Scientist: The target is an (S)-ureidoglycine aminohydrolase cupin domain-containing protein from Pseudomonadota: MSARYVKPLSTDGVLAGVAGGTPQEILLSGSGSTVTWPFLSAANGSVSCGIWESAPFSKFKTHPDEMEFCYVIEGTVKLTDKAGNCSTFQAGDAFIVEPGFDGIWESVTAVRKYFVIAKCEPAA

The starting antibody Fv is: VH: QVQLVQSGAEVKKPGSSVKVSCKASGYNFTYAVTHWVRQAPGQGLEWIGYIFPLLGRLEYNQKFKDKATITADESTNTAYMELSSLRSEDTAVYYCARLFEDSSYWGQGTLVTVSS VL: DIQMTQSPSTLSASVGDRVTITCSASSSVKDLHWYQQKPGKAPKLLIYTVFFTGSGVPARFSGSGSGTEFTLTISSLQPDDFATYYCHQNVDKPSTFGQGTKVEVK

The two are predicted to dock like this:
Amino acid sequence: MSARYVKPLSTDGVLAGVAGGTPQEILLSGSGSTVTWPFLSAANGSVSCGIWESAPFSKFKTHPDEMEFCYVIEGTVKLTDKAGNCSTFQAGDAFIVEPGFDGIWESVTAVRKYFVIAKCEPAA
Amino acid sequence: QVQLVQSGAEVKKPGSSVKVSCKASGYNFTYAVTHWVRQAPGQGLEWIGYIFPLLGRLEYNQKFKDKATITADESTNTAYMELSSLRSEDTAVYYCARLFEDSSYWGQGTLVTVSS
Amino acid sequence: DIQMTQSPSTLSASVGDRVTITCSASSSVKDLHWYQQKPGKAPKLLIYTVFFTGSGVPARFSGSGSGTEFTLTISSLQPDDFATYYCHQNVDKPSTFGQGTKVEVK
């Protein structure tokens, strides 16, 4: 395999993504089924990026130690914090979920997004 | 920060019961799922069940349905697990845990020893 | 119930070795995690959702796999890594763990 420094973020020519799910204890609506294409793990695992998809669903979302960058390729996402503040994002929008977010993720429609997850603590 | 502190070790006779406590701090206990897991000496981990106070959700592993009773006291931020009709096979370390999507926090474990 | 079988059950290794542990499931697993446990201590999350490194976990730990076959890799074993490792799934109930893999000094 030749080394490359520039990788496209595309599912074209890539095998089927990895099926995922949502534990029932935090699932609020929908099946919670997902698909993930992990394209990069960098900085010795501190940074990960790829493509993620879901059908419509909602769940509790808590990420005490990581930030997540999201760019919505398709669909509509709504995030609601514990105070009830809602933020809605559509295709072409980008947003950051900061470490310590505690609230609800809703894929209002089927969603496809780019993601970057980065740890916000020093490596051990 | 996130911490779970369990009650101390117990030595019990067969046929008795024991109630293990798990006091949570550093997060909103009502809005969190608490899991219970056991580990018999020299053995692996076994999931017992969970409780989610906000939604009133509670589920048991079928293996432990008639053995364990999981409850929660939101006023003291404490989860409980009671084991009934103790047998020697119930000897194990019992853990409570808060499982986040990117991390996990566990109590220190409670050794329950059942012997004549 | 999803049964998970780890291989090997015990592994002898030296510092600096690349260590590979596998987890095989009886049916498709949708969200697989890896835990490390040292004697007398509670488990510590290493890898969540197959691929992602847990908080405070050294980069030498990595995960891969899908469906019924998953792998934990330690790229260069360190003295702190002698421990028992468990795979875990929690989407399908009952939540289940593999039987464990003990990594010990050669």
């Amino acid at each position: 395999m030749s080394a490359r420094y520039v990788k496209p973020l595309s599912t074209d020519g890539v095998l089927a993504g990895v099926a995922g799910g949502t534990p029932q204890e935090i699932l609020l609506s929908g099946s919670g089924s997902t698909v993930t294409w992990p394209f990069l793990s960098a900085a010795n695992g501190s940074v990960s990026c790829g493509i993620w998809e879901s059908a419509p669903f909602s769940k509790f979302k808590t990420h005490p130690d990581e930030m997540e960058f999201c760019y919505v390729i398709e669909g509509t996402v709504k995030l609601t914090d514990k105070a009830g503040n809602c933020s809605t994002f559509q295709a072409g929008d980008a947003f950051i979920v900061e470490p310590g977010f505690d609230g609800i993720w809703e894929s209002v429609t089927a969603v496809r997004k780019y993601f970057v997850i980065a740890k916000c603590e020093p490596a051990a | 920060q996130v911490q779970l502190v369990q009650s101390g070790a117990e030595v019990k006779k067969p046929g008795s019961s024991v109630k293990v406590s798990c006091k949570a701090s550093g997060y909103n206990f009502t809005y969190a799922v608490t899991h219970w897991v056991r580990q018999a000496p020299g053995q692996g981990l076994e999931w017992i069940g969970y409780i989610f106070p906000l939604l009133g959700r509670l589920e048991y592993n079928q293996k432990f349905k008639d053995k364990a009773t999981i409850t929660a006291d939101e006023s003291t931020n404490t989860a409980y697990m009671e084991l009934s009709s103790l047998r020697s096979e119930d000897t194990a370390v019992y853990y409570c845990a808060r499982l986040f999507e990117d991390s996990s926090y566990w109590g220190q474990g409670t050794l329950v020893t059942v012997s004549s | 119930d999803i049964q998970m079988t780890q291989s090997p059950s015990t592994l002898s290794a030296s510092v600096g070795d690349r260590v590979t542990i596998t987890c095989s499931a009886s049916s498709s697993v949708k969200d697989l995690h890896w835990y490390q446990q040292k004697p007398g201590k509670a488990p510590k999350l290493l890898i969540y959702t197959v691929f992602f490194t847990g908080s405070g976990v050294p980069a030498r730990f990595s995960g891969s796999g899908s469906g019924t076959e998953f792998t934990l890799t330690i790229s260069s074993l360190q003295p702190d890594d002698f421990a028992t490792y468990y795979c875990h799934q929690n989407v399908d109930k009952p939540s289940t763990f593999g039987q464990g893999t003990k990594v010990e000094v050669k």

All structures and binding outcomes here are computer predictions, not measurements.

With each chain numbered sequentially, are heavy Tyr50Asn and heavy Arg98Lys likely to strengthen binding?

Colleague: No, they probably weaken it greatly. Heavy Tyr50 in CDR-H2 rests against target Glu25, while heavy Arg98 in CDR-H3 grazes target Thr62. The variant has no reliable pose. Losing the ring beside Glu25 may matter, but the two effects can't be separated.

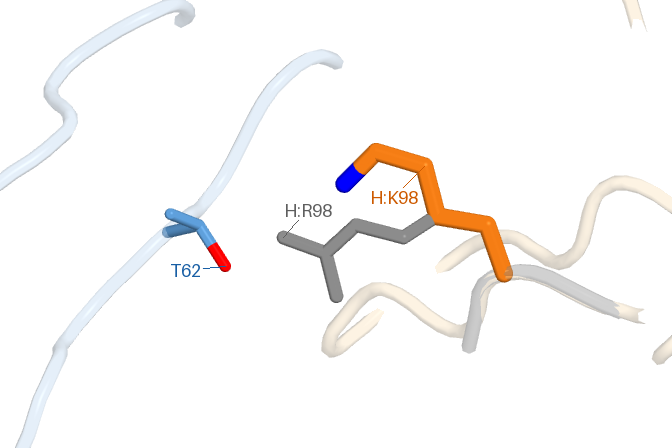
Heavy Arg98Lys is overlaid on the earlier pose, with the old side chain gray, the new one orange and target Thr62 blue. Here and below, any dashes link polar atoms that lie close in one sampled model; the discussion ignores those that don't recur across predictions.

Scientist: Back on the starting design, what's the verdict on heavy His35Arg with light Asn90Trp?

Colleague: Unfavorable: weaker predicted binding. Both original residues hydrogen-bond to target Glu25. The arginine forms a salt bridge there, but the tryptophan lies against target Pro23 instead, and light Lys93 loses its own bridge to Glu25. Disturbing this polar network may cost more than the new bridge returns.

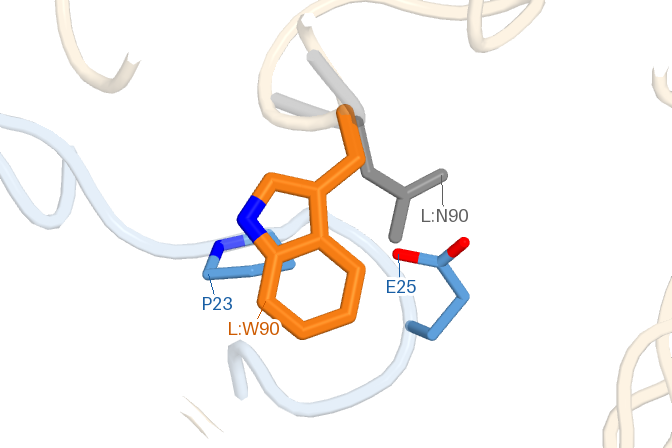
Light Asn90Trp is shown with target Pro23 and Glu25.

Scientist: Does light Asp31Tyr push affinity up or down?

Colleague: Down sharply, in the prediction, so the starting design stays. This CDR-L1 aspartate only brushes target Gly21, and the tyrosine variant can't be placed with confidence. A bulky ring may not fit beside that loop, though so faint a contact explains little.

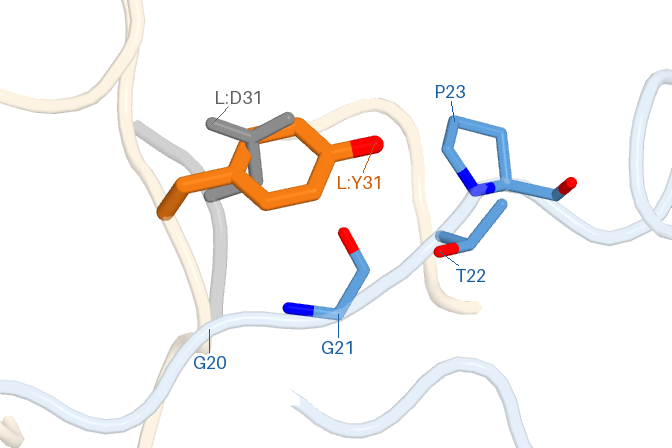
Light Asp31Tyr is overlaid on the earlier pose beside target Gly20 through Pro23.

Scientist: Are heavy Asn28Asp and light Ser55Thr likely to strengthen binding?

Colleague: Yes, likely, and both carry forward into the best design so far. Heavy Asn28 in CDR-H1 hardly reaches target Lys82, whereas the negatively charged aspartate forms a salt bridge with it. In CDR-L2, threonine turns light Ser55's simple contact with target Asp65 into a hydrogen bond. Either or both could account for the gain.

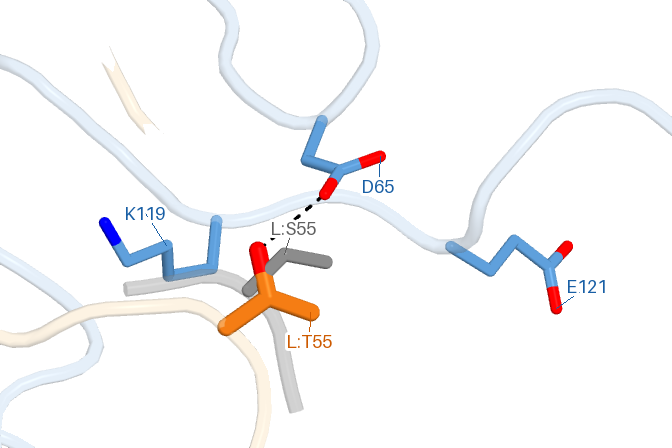
Light Ser55Thr is shown with target Asp65, Lys119 and Glu121.

Scientist: What's the verdict on heavy His35Arg with light Phe51Tyr?

Colleague: Unfavorable: predicted binding is far weaker than for the best design so far. Heavy His35 hydrogen-bonds to target Glu25, and light Phe51 sits against target Val18 and Pro38. No dependable pose emerges after the replacements. Both rounds containing His35Arg lose ground, hinting that arginine is too long there, but neither isolates it.

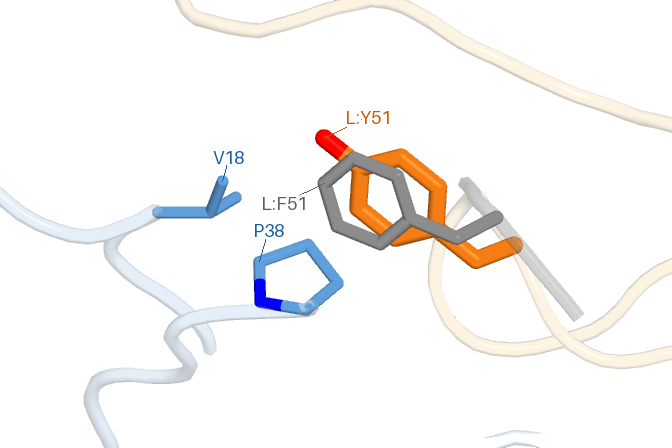
Light Phe51Tyr is shown with target Val18 and Pro38.

Scientist: Which way do heavy Phe52Tyr and heavy Phe100Glu move affinity?

Colleague: Neither direction, the prediction suggests, so neither is kept. The tyrosine retains heavy Phe52's contact with target Phe60 and adds target Glu25 and Ile26. Heavy Phe100 leans on target Thr62 and Pro64, while glutamate only skims Thr62, and contacts with target His63 and Glu66 disappear elsewhere. Gains and losses may cancel.

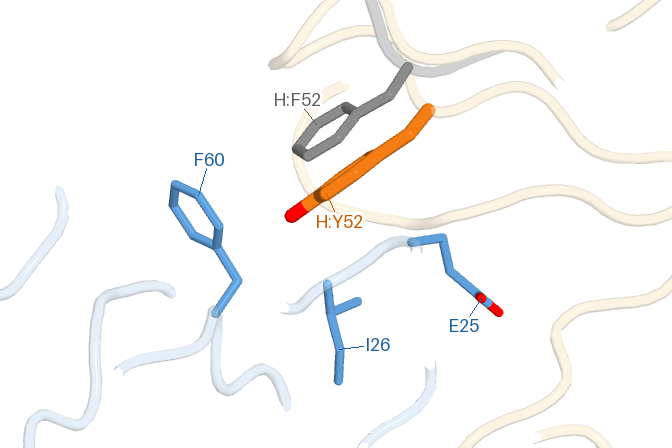
Heavy Phe52Tyr is shown with target Glu25, Ile26 and Phe60.

Scientist: Are heavy Tyr31Thr and light Lys30Gln likely to tighten binding?

Colleague: No, they probably weaken it a great deal. Heavy Tyr31 lies against target Lys82, and light Lys30 meets target Gly20 and Gly21, with a hydrogen bond between backbones at Gly21. The variant's placement is uncertain. Removing the aromatic ring is a possible cause, but this pair can't establish that.

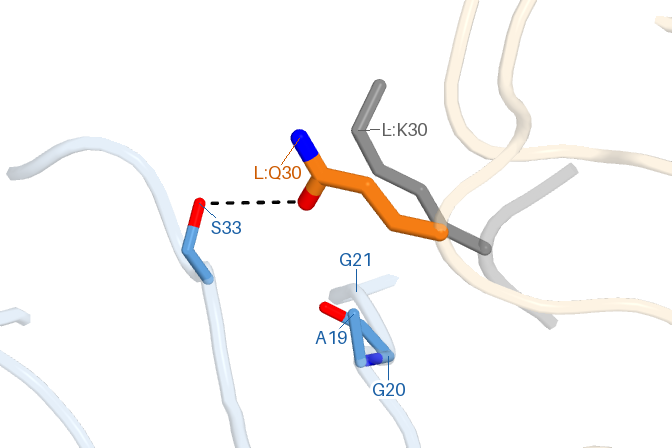
Light Lys30Gln is shown with target Ala19, Gly20, Gly21 and Ser33.

Scientist: What's the binding verdict on heavy Asp102Arg?

Colleague: Favorable: stronger predicted binding, and it joins the best design so far. This CDR-H3 aspartate touches target His63 and hydrogen-bonds to the backbone of target Glu66, but puts negative charge beside that acidic side chain. Arginine forms a salt bridge with Glu66 and reaches target Ile117. Turning repulsion into attraction plausibly outweighs losses elsewhere, including light Tyr48's hydrogen bond to Glu66.

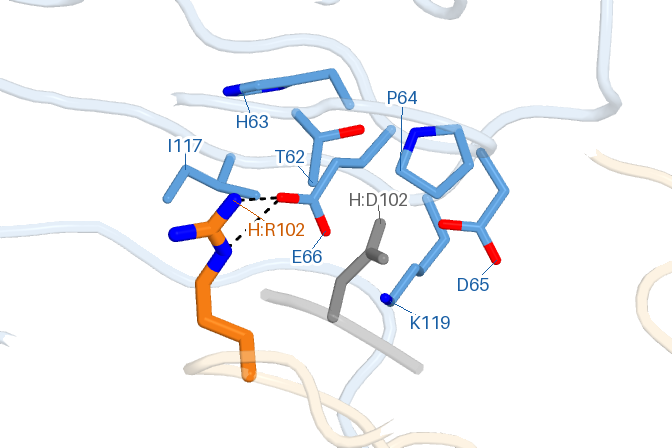
Heavy Asp102Arg is shown with target Thr62 through Glu66, Ile117 and Lys119.

Scientist: Do heavy Leu54Met and heavy Arg57Tyr send affinity up or down?

Colleague: Far down, as modelled. Methionine preserves the leucine's contact with target Phe60. Heavy Arg57, also in CDR-H2, hydrogen-bonds to the backbone of target Gln24, Glu25 and Leu27, whereas tyrosine merely grazes Glu25. A rigid ring may be poorly accommodated there, but the lost bonds need not be the cause, and methionine may contribute.

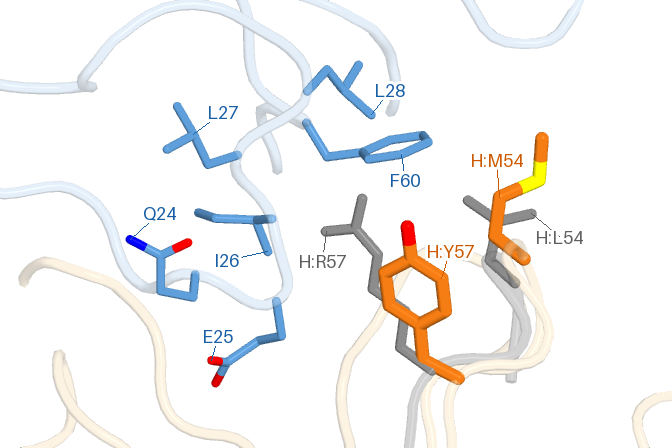
Heavy Arg57Tyr and Leu54Met are shown with target Gln24 through Leu28 and Phe60.

Scientist: Should heavy Arg102His with light Lys30Ser strengthen binding?

Colleague: No, the pair is predicted to be about neutral, so arginine and lysine stay. Histidine trades the salt bridge with target Glu66 for a hydrogen bond, still touches target Ile117 and adds a backbone hydrogen bond with target Lys119. Serine keeps contact with target Gly20 but not Gly21. A hydrogen-bonding partner for Glu66 may thus serve in place of a full positive charge.

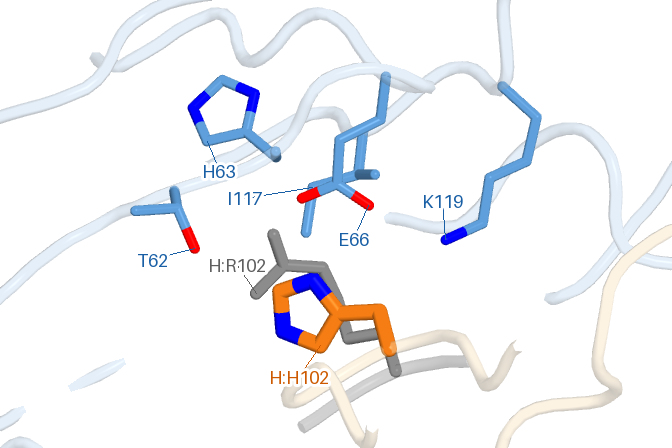
Heavy Arg102His is shown with target Thr62, His63, Glu66, Ile117 and Lys119.

Scientist: What's the verdict on light Val91Gly?

Colleague: Unfavorable: much weaker predicted binding. This CDR-L3 valine nestles against target Gly21 and Thr22, while glycine makes only glancing contact with target Thr22 and Gln24. As the sole replacement, it accounts for the drop, presumably by removing nonpolar contact and loosening the binder's loop.

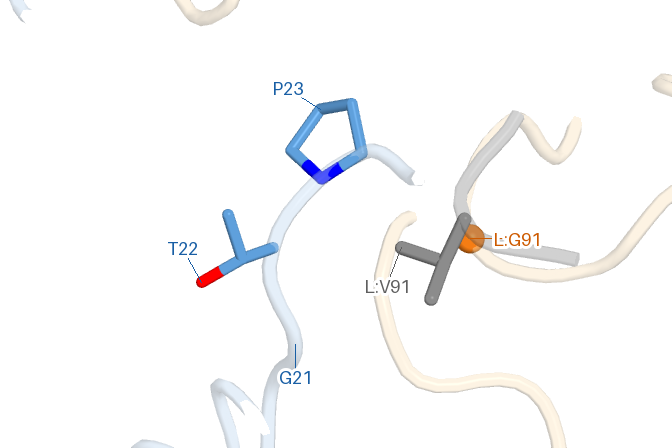
Light Val91Gly is shown with target Gly21, Thr22 and Pro23.

Scientist: In your view, do light Phe51Trp and light Thr53Leu push affinity up or down?

Colleague: Up, by the prediction, and both enter the best design so far. Light Phe51 contacts target Val18 and Pro38; the larger tryptophan covers target Pro38, Leu40 and Ser41. Leucine keeps the threonine's backbone hydrogen bond to Ser41 and also presses against that residue. Fuller coverage of this strand by CDR-L2 may explain the gain, though neither replacement can be credited alone.

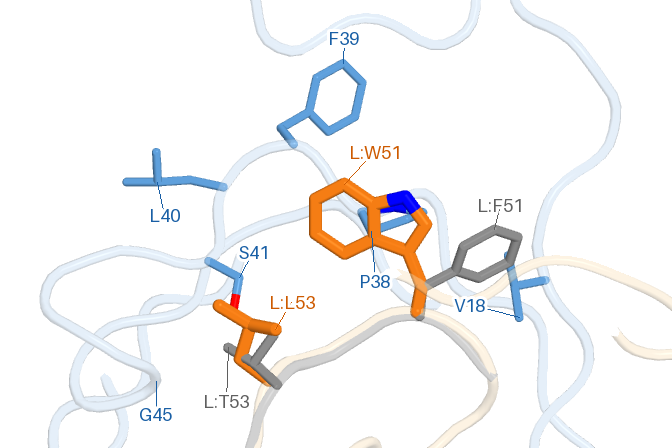
Light Phe51Trp and Thr53Leu are shown with target Val18, Pro38 through Ser41 and Gly45.

Scientist: Are heavy Gly26Leu and heavy Leu55Gly likely to improve binding?

Colleague: No, they are probably neutral, and aren't kept. Both positions are peripheral: heavy 26 shifts its faint contacts from target Pro64 and Pro122 to Ala123 and Ala124, and heavy 55 from target Leu28 to Phe60. Elsewhere, heavy Asp28 loses its bridge to target Lys82 but also escapes the like charge of target Asp102, which may compensate.

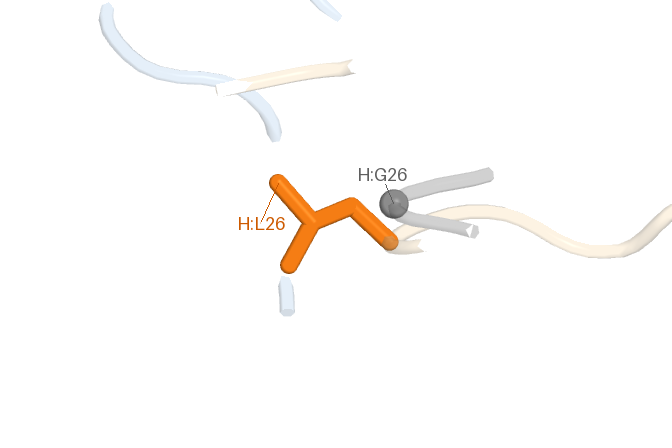
Heavy Gly26Leu is shown with no target residue near enough to draw.

Scientist: And the verdict on heavy Gly26Asp?

Colleague: Indifferent: no real change in predicted binding, so glycine stays. It only skirts target Pro64 and Pro122, and aspartate finds no lasting partner. Heavy Arg98 loses a hydrogen bond to target Thr62, apparently at little net cost.

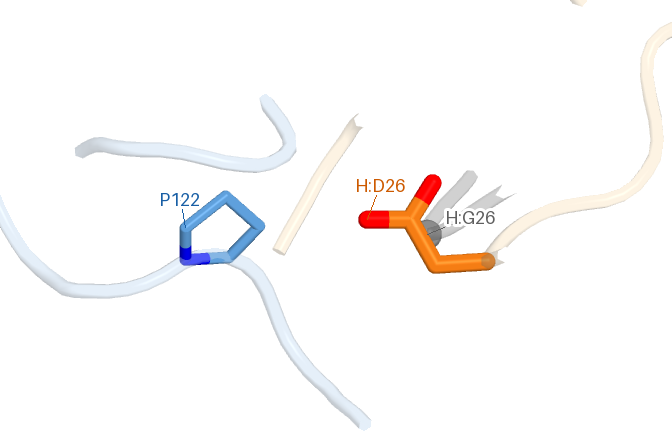
Heavy Gly26Asp is shown with target Pro122.

Scientist: Do heavy Tyr31Phe and heavy Arg57Gly raise or lower affinity?

Colleague: Neither, it seems from the prediction, and the best design so far stands. Phenylalanine keeps the tyrosine's contacts with target Phe60, Lys82 and Asp102, adding target Thr62 and Gly103. Glycine gives up the arginine's hydrogen bonds to the target backbone, and light Asn90 loses its bond to target Glu25. Either those bonds are dispensable or the phenylalanine makes up for them.

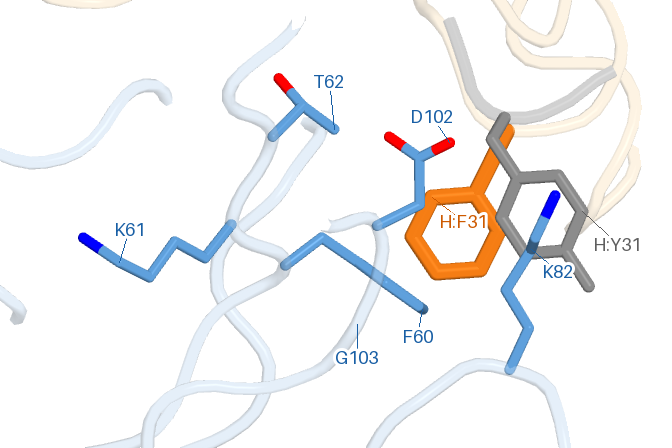
Heavy Tyr31Phe is shown with target Phe60 through Thr62, Lys82, Asp102 and Gly103.

Scientist: Which design is best overall?

Colleague: The one carrying heavy Asn28Asp and Asp102Arg with light Phe51Trp, Thr53Leu and Ser55Thr. It has a confidently modelled interface and is predicted to bind far better than the start: VH: QVQLVQSGAEVKKPGSSVKVSCKASGYDFTYAVTHWVRQAPGQGLEWIGYIFPLLGRLEYNQKFKDKATITADESTNTAYMELSSLRSEDTAVYYCARLFERSSYWGQGTLVTVSS VL: DIQMTQSPSTLSASVGDRVTITCSASSSVKDLHWYQQKPGKAPKLLIYTVWFLGTGVPARFSGSGSGTEFTLTISSLQPDDFATYYCHQNVDKPSTFGQGTKVEVK

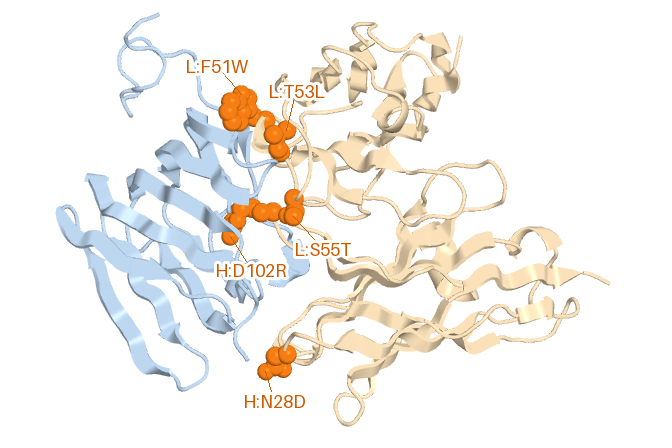
The whole complex shows the target in pale blue, the binder in pale orange and side chains differing from the start as orange spheres.

Scientist: So what does this target want from a binder?

Colleague: The predictions most clearly favor arginine over aspartate at heavy 102, facing target Glu66, and valine over glycine at light 91, against target Gly21 and Thr22. Histidine also looks acceptable at heavy 102.

Paired replacements suggest keeping heavy His35, heavy Tyr50 and light Asn90 around target Glu25, where light Lys93 supplies a salt bridge, and keeping an aromatic ring at heavy 31. They favor large hydrophobic residues, tryptophan and leucine, at light 51 and 53 along target Pro38 to Ser41. They also favor heavy Asp28 together with light Thr55, an acid and a hydroxyl near target Lys82 and Asp65 respectively.

The predictions argue against tyrosine at light 31 and, less certainly, arginine at heavy 35 or tyrosine at heavy 57. Heavy 26 and 55 appear tolerant but show no predicted gain.